# Side-chain swaps in a nanobody against an archaeal AbrB family regulator

The target was an AbrB family transcriptional regulator from Archaea.

Target sequence: MRISEIARIDSRGRILIPSSVRSTLGLREEAYVMLIADLESREIRLIPFADPEAQLYELRILMNDIPGALAKAATKLAEIGVDLLSTQSRTIYRGRLAEWYAVVDLSKCKVKAEALEAKLTGEGVARKVEVKKLTP

Starting nanobody (VHH), numbered sequentially along the chain: EVQLAESGGGLVEPGGSLRLSCAASGRTFGIATLGWGRQAPGKQRELVATIFSDGITNYVDSVKGRFTISRDNAKNTVYLQMNSLKPEDTAVYYCNAVYVGPSFEPKESWGQGTQVTVSS

In silico complex, binder last:
């Protein structure tokens, strides 16, 4: 299901999230959102988070562009306790290289952030992983 | 940066065989995804065979079972064995490499091409 609304950016750079969107998504006043700007697509995503103990990271995962690669990576992340908050995938070179961005919460992860690349590449689910801590 | 040089093209009769070689330069050969593309007259270039750094291979349907891609990381060389050649395989064949640079940037290199002609 999709909701489409037109909104205006005001003179102070502010935008109102329409009340219908806030109600549907359960966005409360004073809630924090993670704002992610994708410069290539020229899109902004807002990701709500409610857990003040969250340890938020952005993972950039480069993988072979073959059937099942994304599913295998997602399964491995779930097994080690990575909570996926937002994901976006795209093909970089068709049939050879794909990219998966994930915003994750590592607060319950069994592996430290510094070891994620070694874990994922050692298990063959990723070619390279960039791990970036997100701070408010 | 990877530089690629193809060889092994030529004229062959239908049903014949050729082996293409591609010599690569650069320290990233062993981790690169390698491949062969071809461009027939009046058509767009198409990737026909790919070999990943872990040895997994992919082929387009039109060459599956007839073409075999392989790599020799010690010699920095990728090969395309082409069997049961058909006139439809006539094209300039290009070596391809896809790799990730030091700043996490994806990169792609193509060779200059070698002509394969299959004529009755």
């Amino acid at each position: 299901m999709r909701i489409s609304e037109i909104a205006r950016i005001d003179s102070r750079g502010r935008i109102l999230i329409p009340s219908s969107v806030r109600s549907t998504l359960g966005l409360r006043e004073e809630a924090y959102v993670m704002l992610i700007a994708d410069l290539e697509s020229r899109e902004i995503r807002l990701i709500p988070f409610a857990d003040p103990e969250a340890q938020l990271y952005e993972l950039r995962i480069l993988m072979n562009d073959i059937p099942g690669a994304l599913a295998k990576a997602a399964t491995k992340l779930a097994e080690i306790g990575v909570d996926l908050l937002s994901t976006q995938s795209r093909t970089i070179y068709r049939g050879r290289l794909a990219e998966w961005y994930a915003v994750v919460d590592l607060s319950k992860c069994k592996v430290k952030a510094e070891a994620l690349e070694a874990k994922l590449t050692g298990e063959g689910v990723a070619r390279k992983v960039e791990v970036k801590k997100l701070t408010p | 940066e990877v530089q690629l040089a193809e060889s092994g093209g030529g004229l062959v009769e239908p049903g014949g065989s050729l082996r293409l070689s591609c010599a690569a330069s650069g320290r990233t050969f062993g981790i690169a995804t390698l491949g062969w593309g071809r461009q027939a007259p009046g058509k767009q270039r198409e990737l026909v065979a790919t070999i990943f750094s872990d040895g997994i291979t992919n082929y387009v349907d039109s060459v599956k079972g007839r073409f075999t891609i392989s790599r020799d990381n010690a010699k920095n060389t990728v090969y395309l064995q082409m069997n049961s050649l058909k006139p439809e395989d006539t094209a300039v064949y290009y070596c391809n490499a896809v790799y990730v640079g030091p700043s996490f940037e994806p990169k792609e290199s193509w060779g200059q091409g070698t002509q394969v002609t299959v004529s009755s």

All structures and effects on binding described here were predicted by computation, and none was measured in an experiment.

## V98M + F104E

The first variant changed V98 and F104 in the binder's CDR3. Their partners were unknown, because the starting design, which served as the first template, could not be placed reliably on the target. The variant underperformed it in silico and was discarded. Its own placement was also uncertain, so no contact explained the loss.

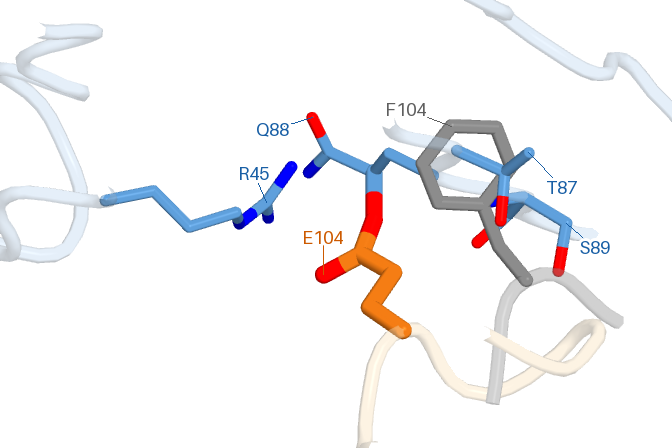
F104E near target R45, T87, Q88 and S89, with the old binder laid onto the new pose (old side chain gray, new side chain orange, target residues blue). Only one of the repeated predictions is pictured each time, with dashes for its possible hydrogen bonds; a bond that most other predictions lack is treated as absent in the text.

## F52E

In CDR2, the binder's aromatic F52, whose contacts were likewise undefined, became a negatively charged glutamate. This swap underperformed the template in silico. No trustworthy complex emerged to show whether losing the ring or adding the charge was responsible.

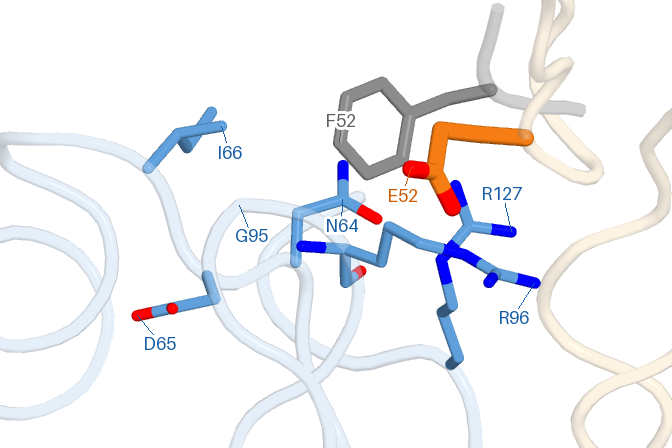
F52E with target N64, D65, I66, G95, R96 and R127.

## N58D + N96H

Two binder asparagines without established partners were replaced, N58 in CDR2 by aspartate and N96 in CDR3 by histidine. The template outperformed the pair in silico and was retained. The binding mode remained unresolved, leaving no structural account of either swap.

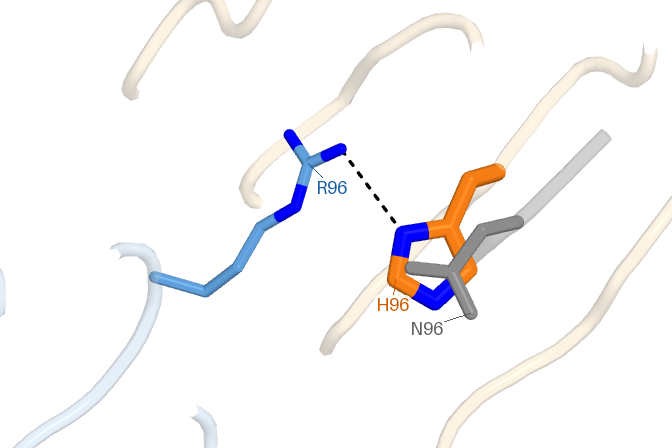
The binder's N96H swap beside target R96.

## T33L + G101R

The binder's T33 in CDR1 became a hydrophobic leucine, and G101 in CDR3 a long, positive arginine. Neither original residue had contacts that could be assigned. In silico, the combination underperformed, so the starting design remained the template. Once again, the modelled complex was too uncertain to suggest a cause.

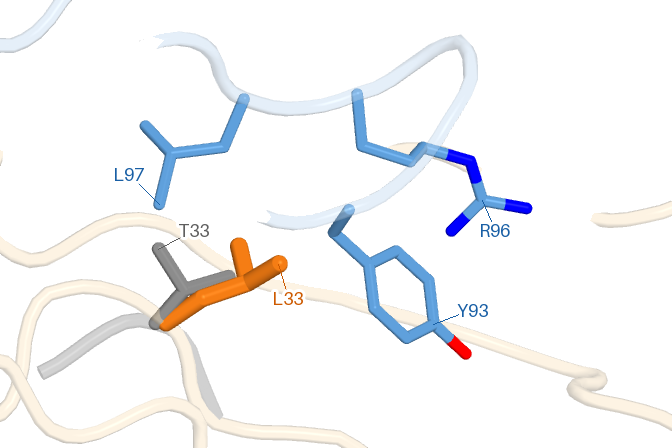
T33L near target Y93, R96 and L97, with the old binder laid onto the new pose.

## A32F + G101T

This variant put phenylalanine in place of the binder's A32 in CDR1 and threonine in place of G101, both still without known partners. It outperformed the starting design in silico and became the template.

The nanobody now adopted a credible position, with F32 lying against target M63, N64, R96, L97 and R127, while T101 made no lasting contact. An aromatic ring can cover both hydrophobic side chains and the aliphatic stems of arginines, so F32 offered a plausible anchor, although this variant alone could not separate the two swaps.

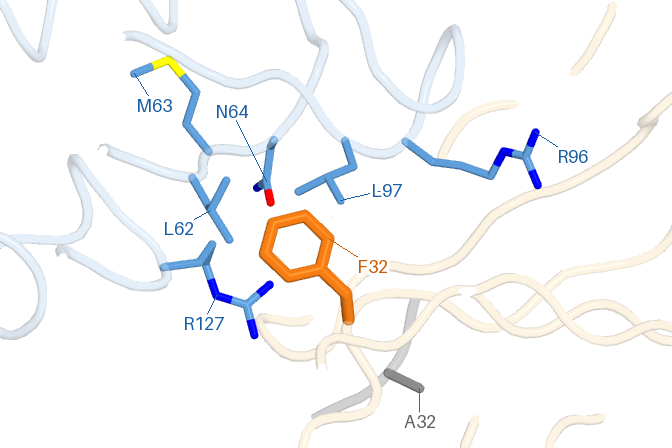
A32F among target L62, M63, N64, R96, L97 and R127.

## F29D + S53G

The binder's F29 in CDR1, which had no consistent contact with the target, became aspartate. S53 in CDR2, which hydrogen-bonded to target R127, became glycine. Together they outperformed the template in silico by a wide margin, and both were carried forward.

D29 also stayed off the target, and G53 only grazed R127. However, the backbone of binder F32 gained a hydrogen bond to that arginine, while binder T50 lost its contact with target R96. Removing the serine may have let R127 settle against the CDR1 backbone, or the aspartate may have altered that loop. The gain could not be assigned to either swap alone.

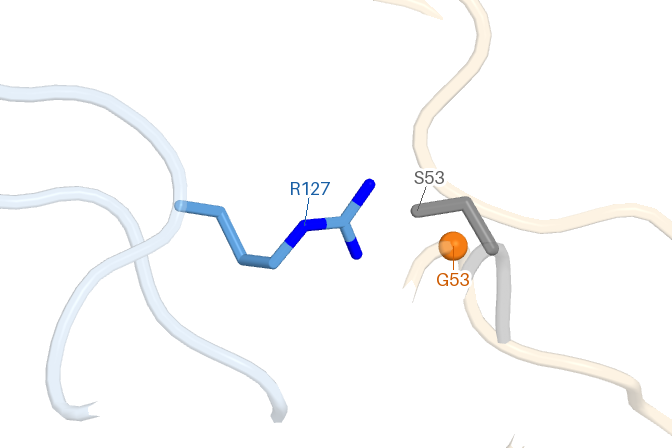
S53G beside target R127.

## V98R

In the new template, V98 of CDR3 rested against target Y93, R96 and L97. Swapping it for arginine gave a variant that greatly underperformed in silico and was dropped. The nanobody no longer had a dependable placement. A site that accommodated a compact hydrophobic group probably had little room for a long cation, especially next to the target's positive R96.

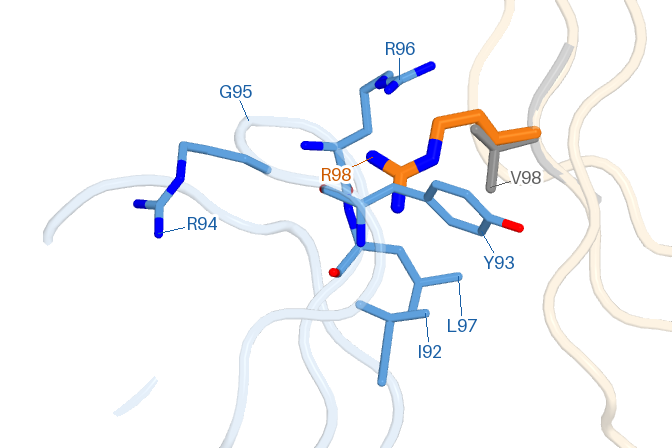
V98R against the target stretch from I92 to L97, with the variant laid onto the earlier design's pose.

## F32A + E105D

Binder F32, which contacted target L62, M63, L97 and R127 and made the backbone hydrogen bond to R127, reverted to alanine. E105 in CDR3, with no regular partner, was shortened to aspartate. The template far outperformed this variant in silico.

A32 reached only R127, and D105 remained unengaged. The backbone bond shifted to binder I31 and binder T50 regained target R96, but binder D54 lost its hydrogen bond to target N64. Loss of the ring's packing seemed the likelier cause, though a contribution from E105D could not be excluded.

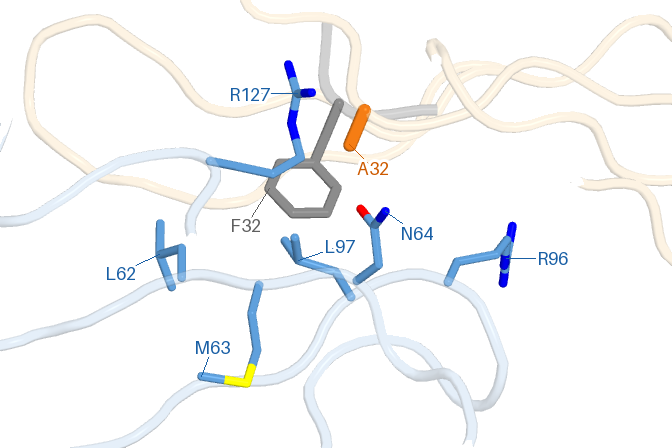
F32A with target L62, M63, N64, R96, L97 and R127.

## N96D + P106E

Two acidic residues entered CDR3. They replaced binder N96, which hydrogen-bonded to target R96, and binder P106, which lay against target I92, Y93 and L97. The variant underperformed in silico, and neither swap was kept.

This happened despite new salt bridges from D96 to target R96 and from E106 to target R60. E106 still touched I92 and L97, but it lost Y93 and sat near the target's negative E99. Charge repulsion, the cost of stripping water from carboxylates and the loss of proline's rigidity may have outweighed the new ion pairs.

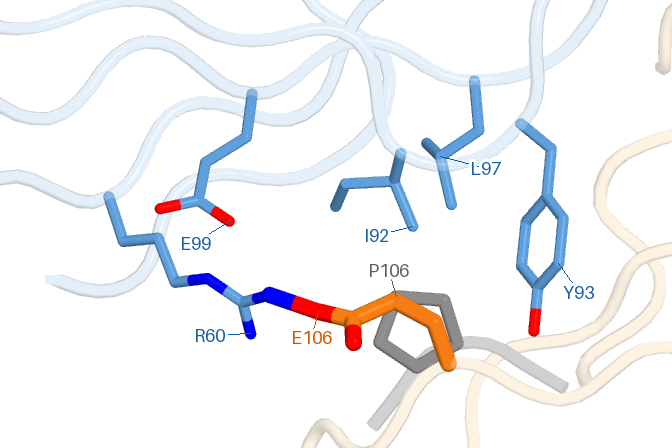
P106E with target R60, I92, Y93, L97 and E99.

## F52L

Leucine replaced the binder's F52, whose ring by now met target N64, I66 and R96. The variant performed about as well as the template in silico, and phenylalanine was retained.

L52 kept N64 and R96 but no longer reached I66, while binder T50 picked up contact with target R96. A smaller hydrophobic group apparently sufficed here. The earlier loss with glutamate was consistent with a preference for nonpolar side chains, although it arose on a different template.

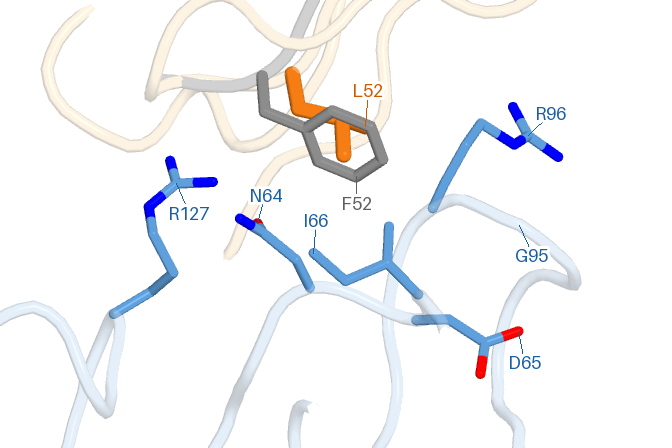
F52L with target N64, D65, I66, G95, R96 and R127.

## F32V + V98A

Two hydrophobic binder residues were made smaller: F32, which touched target L62, M63, L97 and R127, and V98, which touched target Y93, R96 and L97. In silico, the result underperformed the template severely.

V32 retained only L97 and R127, and A98 lost L97. Binder I31 again formed a backbone hydrogen bond to R127, and the bond between binder D54 and target N64 disappeared. Both swaps thinned the packing around target L97, which probably explained the decline, but their shares were unknown.

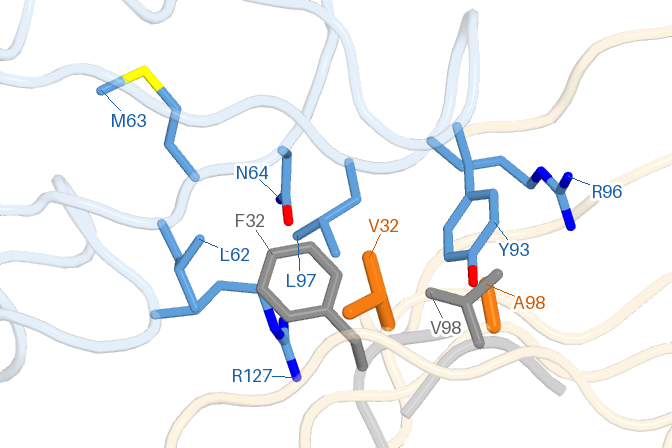
F32V + V98A with target L62, M63, N64, Y93, R96, L97 and R127.

## E108G

The binder's E108 in CDR3 leaned on target Y93 and formed a salt bridge with target R96. With glycine in its place, the design underperformed in silico, and the template stood. G108 made a backbone hydrogen bond to Y93, which apparently did not repay the lost ion pair and packing. Glycine may also have loosened the loop.

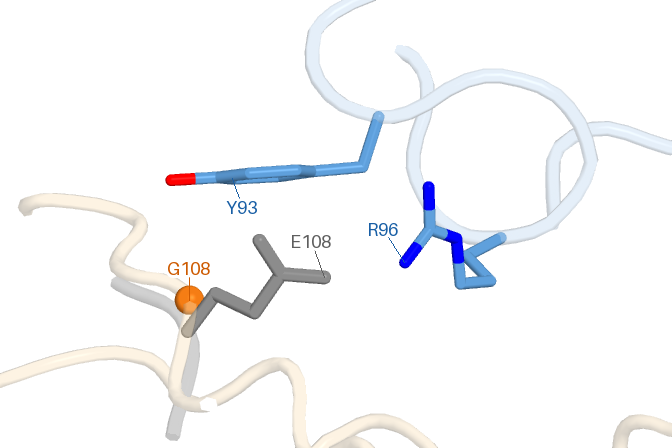
E108G beside target Y93 and R96.

## D54F + E108P

Phenylalanine replaced binder D54, the CDR2 hydrogen-bond partner of target N64, and proline replaced binder E108, the partner of target Y93 and R96. This variant underperformed the template in silico by a large margin.

It could not be positioned with confidence, so its new contacts were unknown. Both swaps removed carboxylates that had made polar contacts, and proline may also have distorted the CDR3 backbone, but the effects could not be separated.

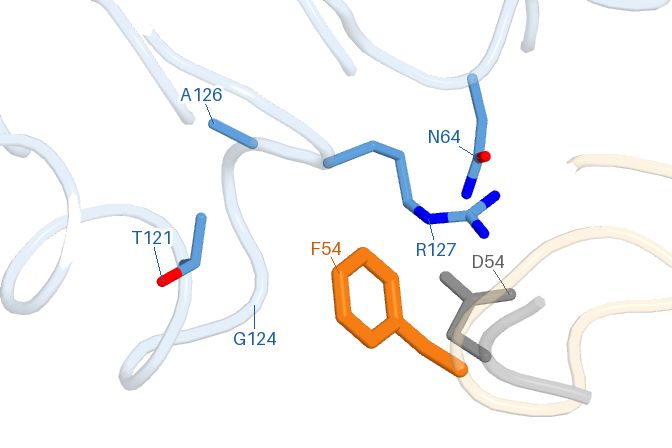
D54F with target N64, T121, G124, A126 and R127.

## F32A

Here binder F32 alone became alanine, removing the ring that lay against target L62, M63, L97 and R127. The single swap heavily underperformed in silico and was rejected.

As before, A32 touched only R127, binder I31 took over the backbone hydrogen bond, and binder D54 let go of target N64. E105D was therefore not needed for a large loss. The result isolated the importance of F32 and suggested that its ring both filled the site and helped hold CDR2 against the target.

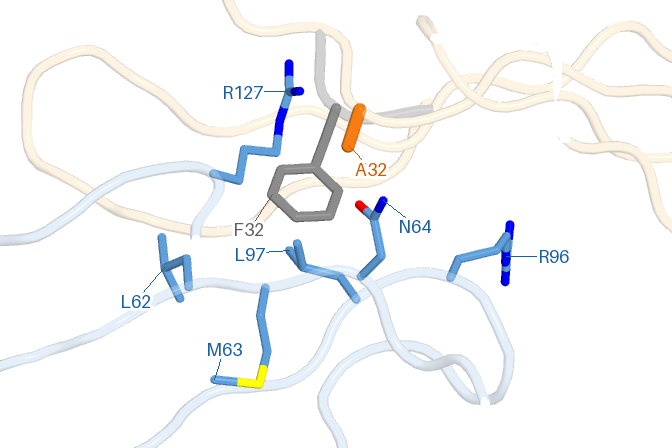
The single F32A swap among target L62, M63, N64, R96, L97 and R127.

## T57I

The binder's T57 in CDR2, which made no persistent contact with the target, became isoleucine, likewise β-branched but nonpolar. The variant outperformed the template in silico and replaced it. I57 did not engage the target either, so the contacts did not explain the gain. An indirect effect on the shape of CDR2 was one possibility.

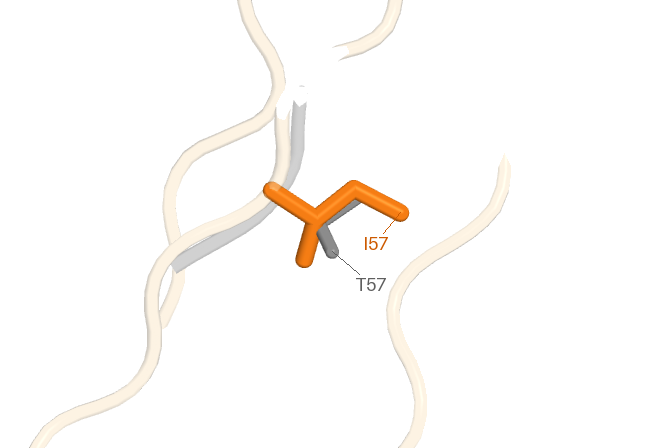
T57I, with no target residue close enough to be drawn.

## F29D + A32F + S53G + T57I + G101T

The best design overall carried these five swaps. It far outperformed the starting nanobody in silico, although its interface was predicted with only moderate confidence.

Final sequence: EVQLAESGGGLVEPGGSLRLSCAASGRTDGIFTLGWGRQAPGKQRELVATIFGDGIINYVDSVKGRFTISRDNAKNTVYLQMNSLKPEDTAVYYCNAVYVTPSFEPKESWGQGTQVTVSS

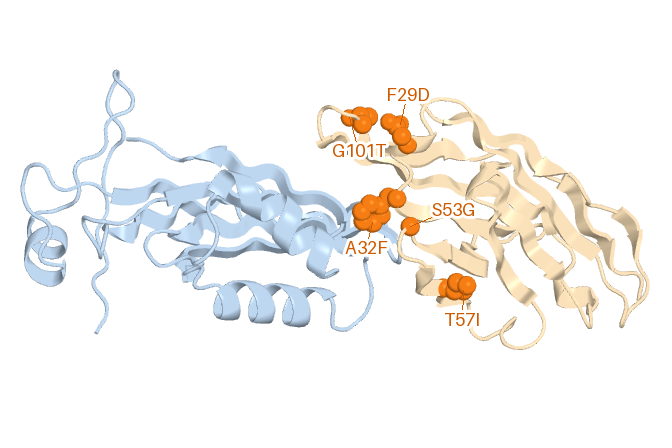
The whole final complex, with the target in pale blue, the binder in pale orange and the side chains that differ from the start as orange spheres.

The predictions favored a large aromatic side chain at binder position 32. In the final model, F32 contacted target L62, M63, N64, R96, L97 and R127, and its backbone hydrogen-bonded to R127. They also favored a compact hydrophobic valine at position 98, against target Y93, R96 and L97, and a glutamate at 108 to pair with R96. Position 52 accepted either phenylalanine or leucine.

Target R96 was a hub, also receiving a hydrogen bond from binder N96 and packing from binder T33, L47 and F52. At the edges, binder D54 hydrogen-bonded to target N64, and binder P106 covered target I92 and L97. Binder V100 and F104 lay on target L62 and K128, with F104 extending to R60, V129 and E130. These edge residues were never tested singly.

The predictions disfavored shrinking F32, placing arginine at 98 or glutamate at 52, and removing the E108 side chain. Adding salt bridges through N96D + P106E also lowered predicted binding. Overall, the models favored preserving the hydrophobic packing around target L97 and the polar partners of target R96 and N64, while leaving room for gains at positions with little or no direct contact.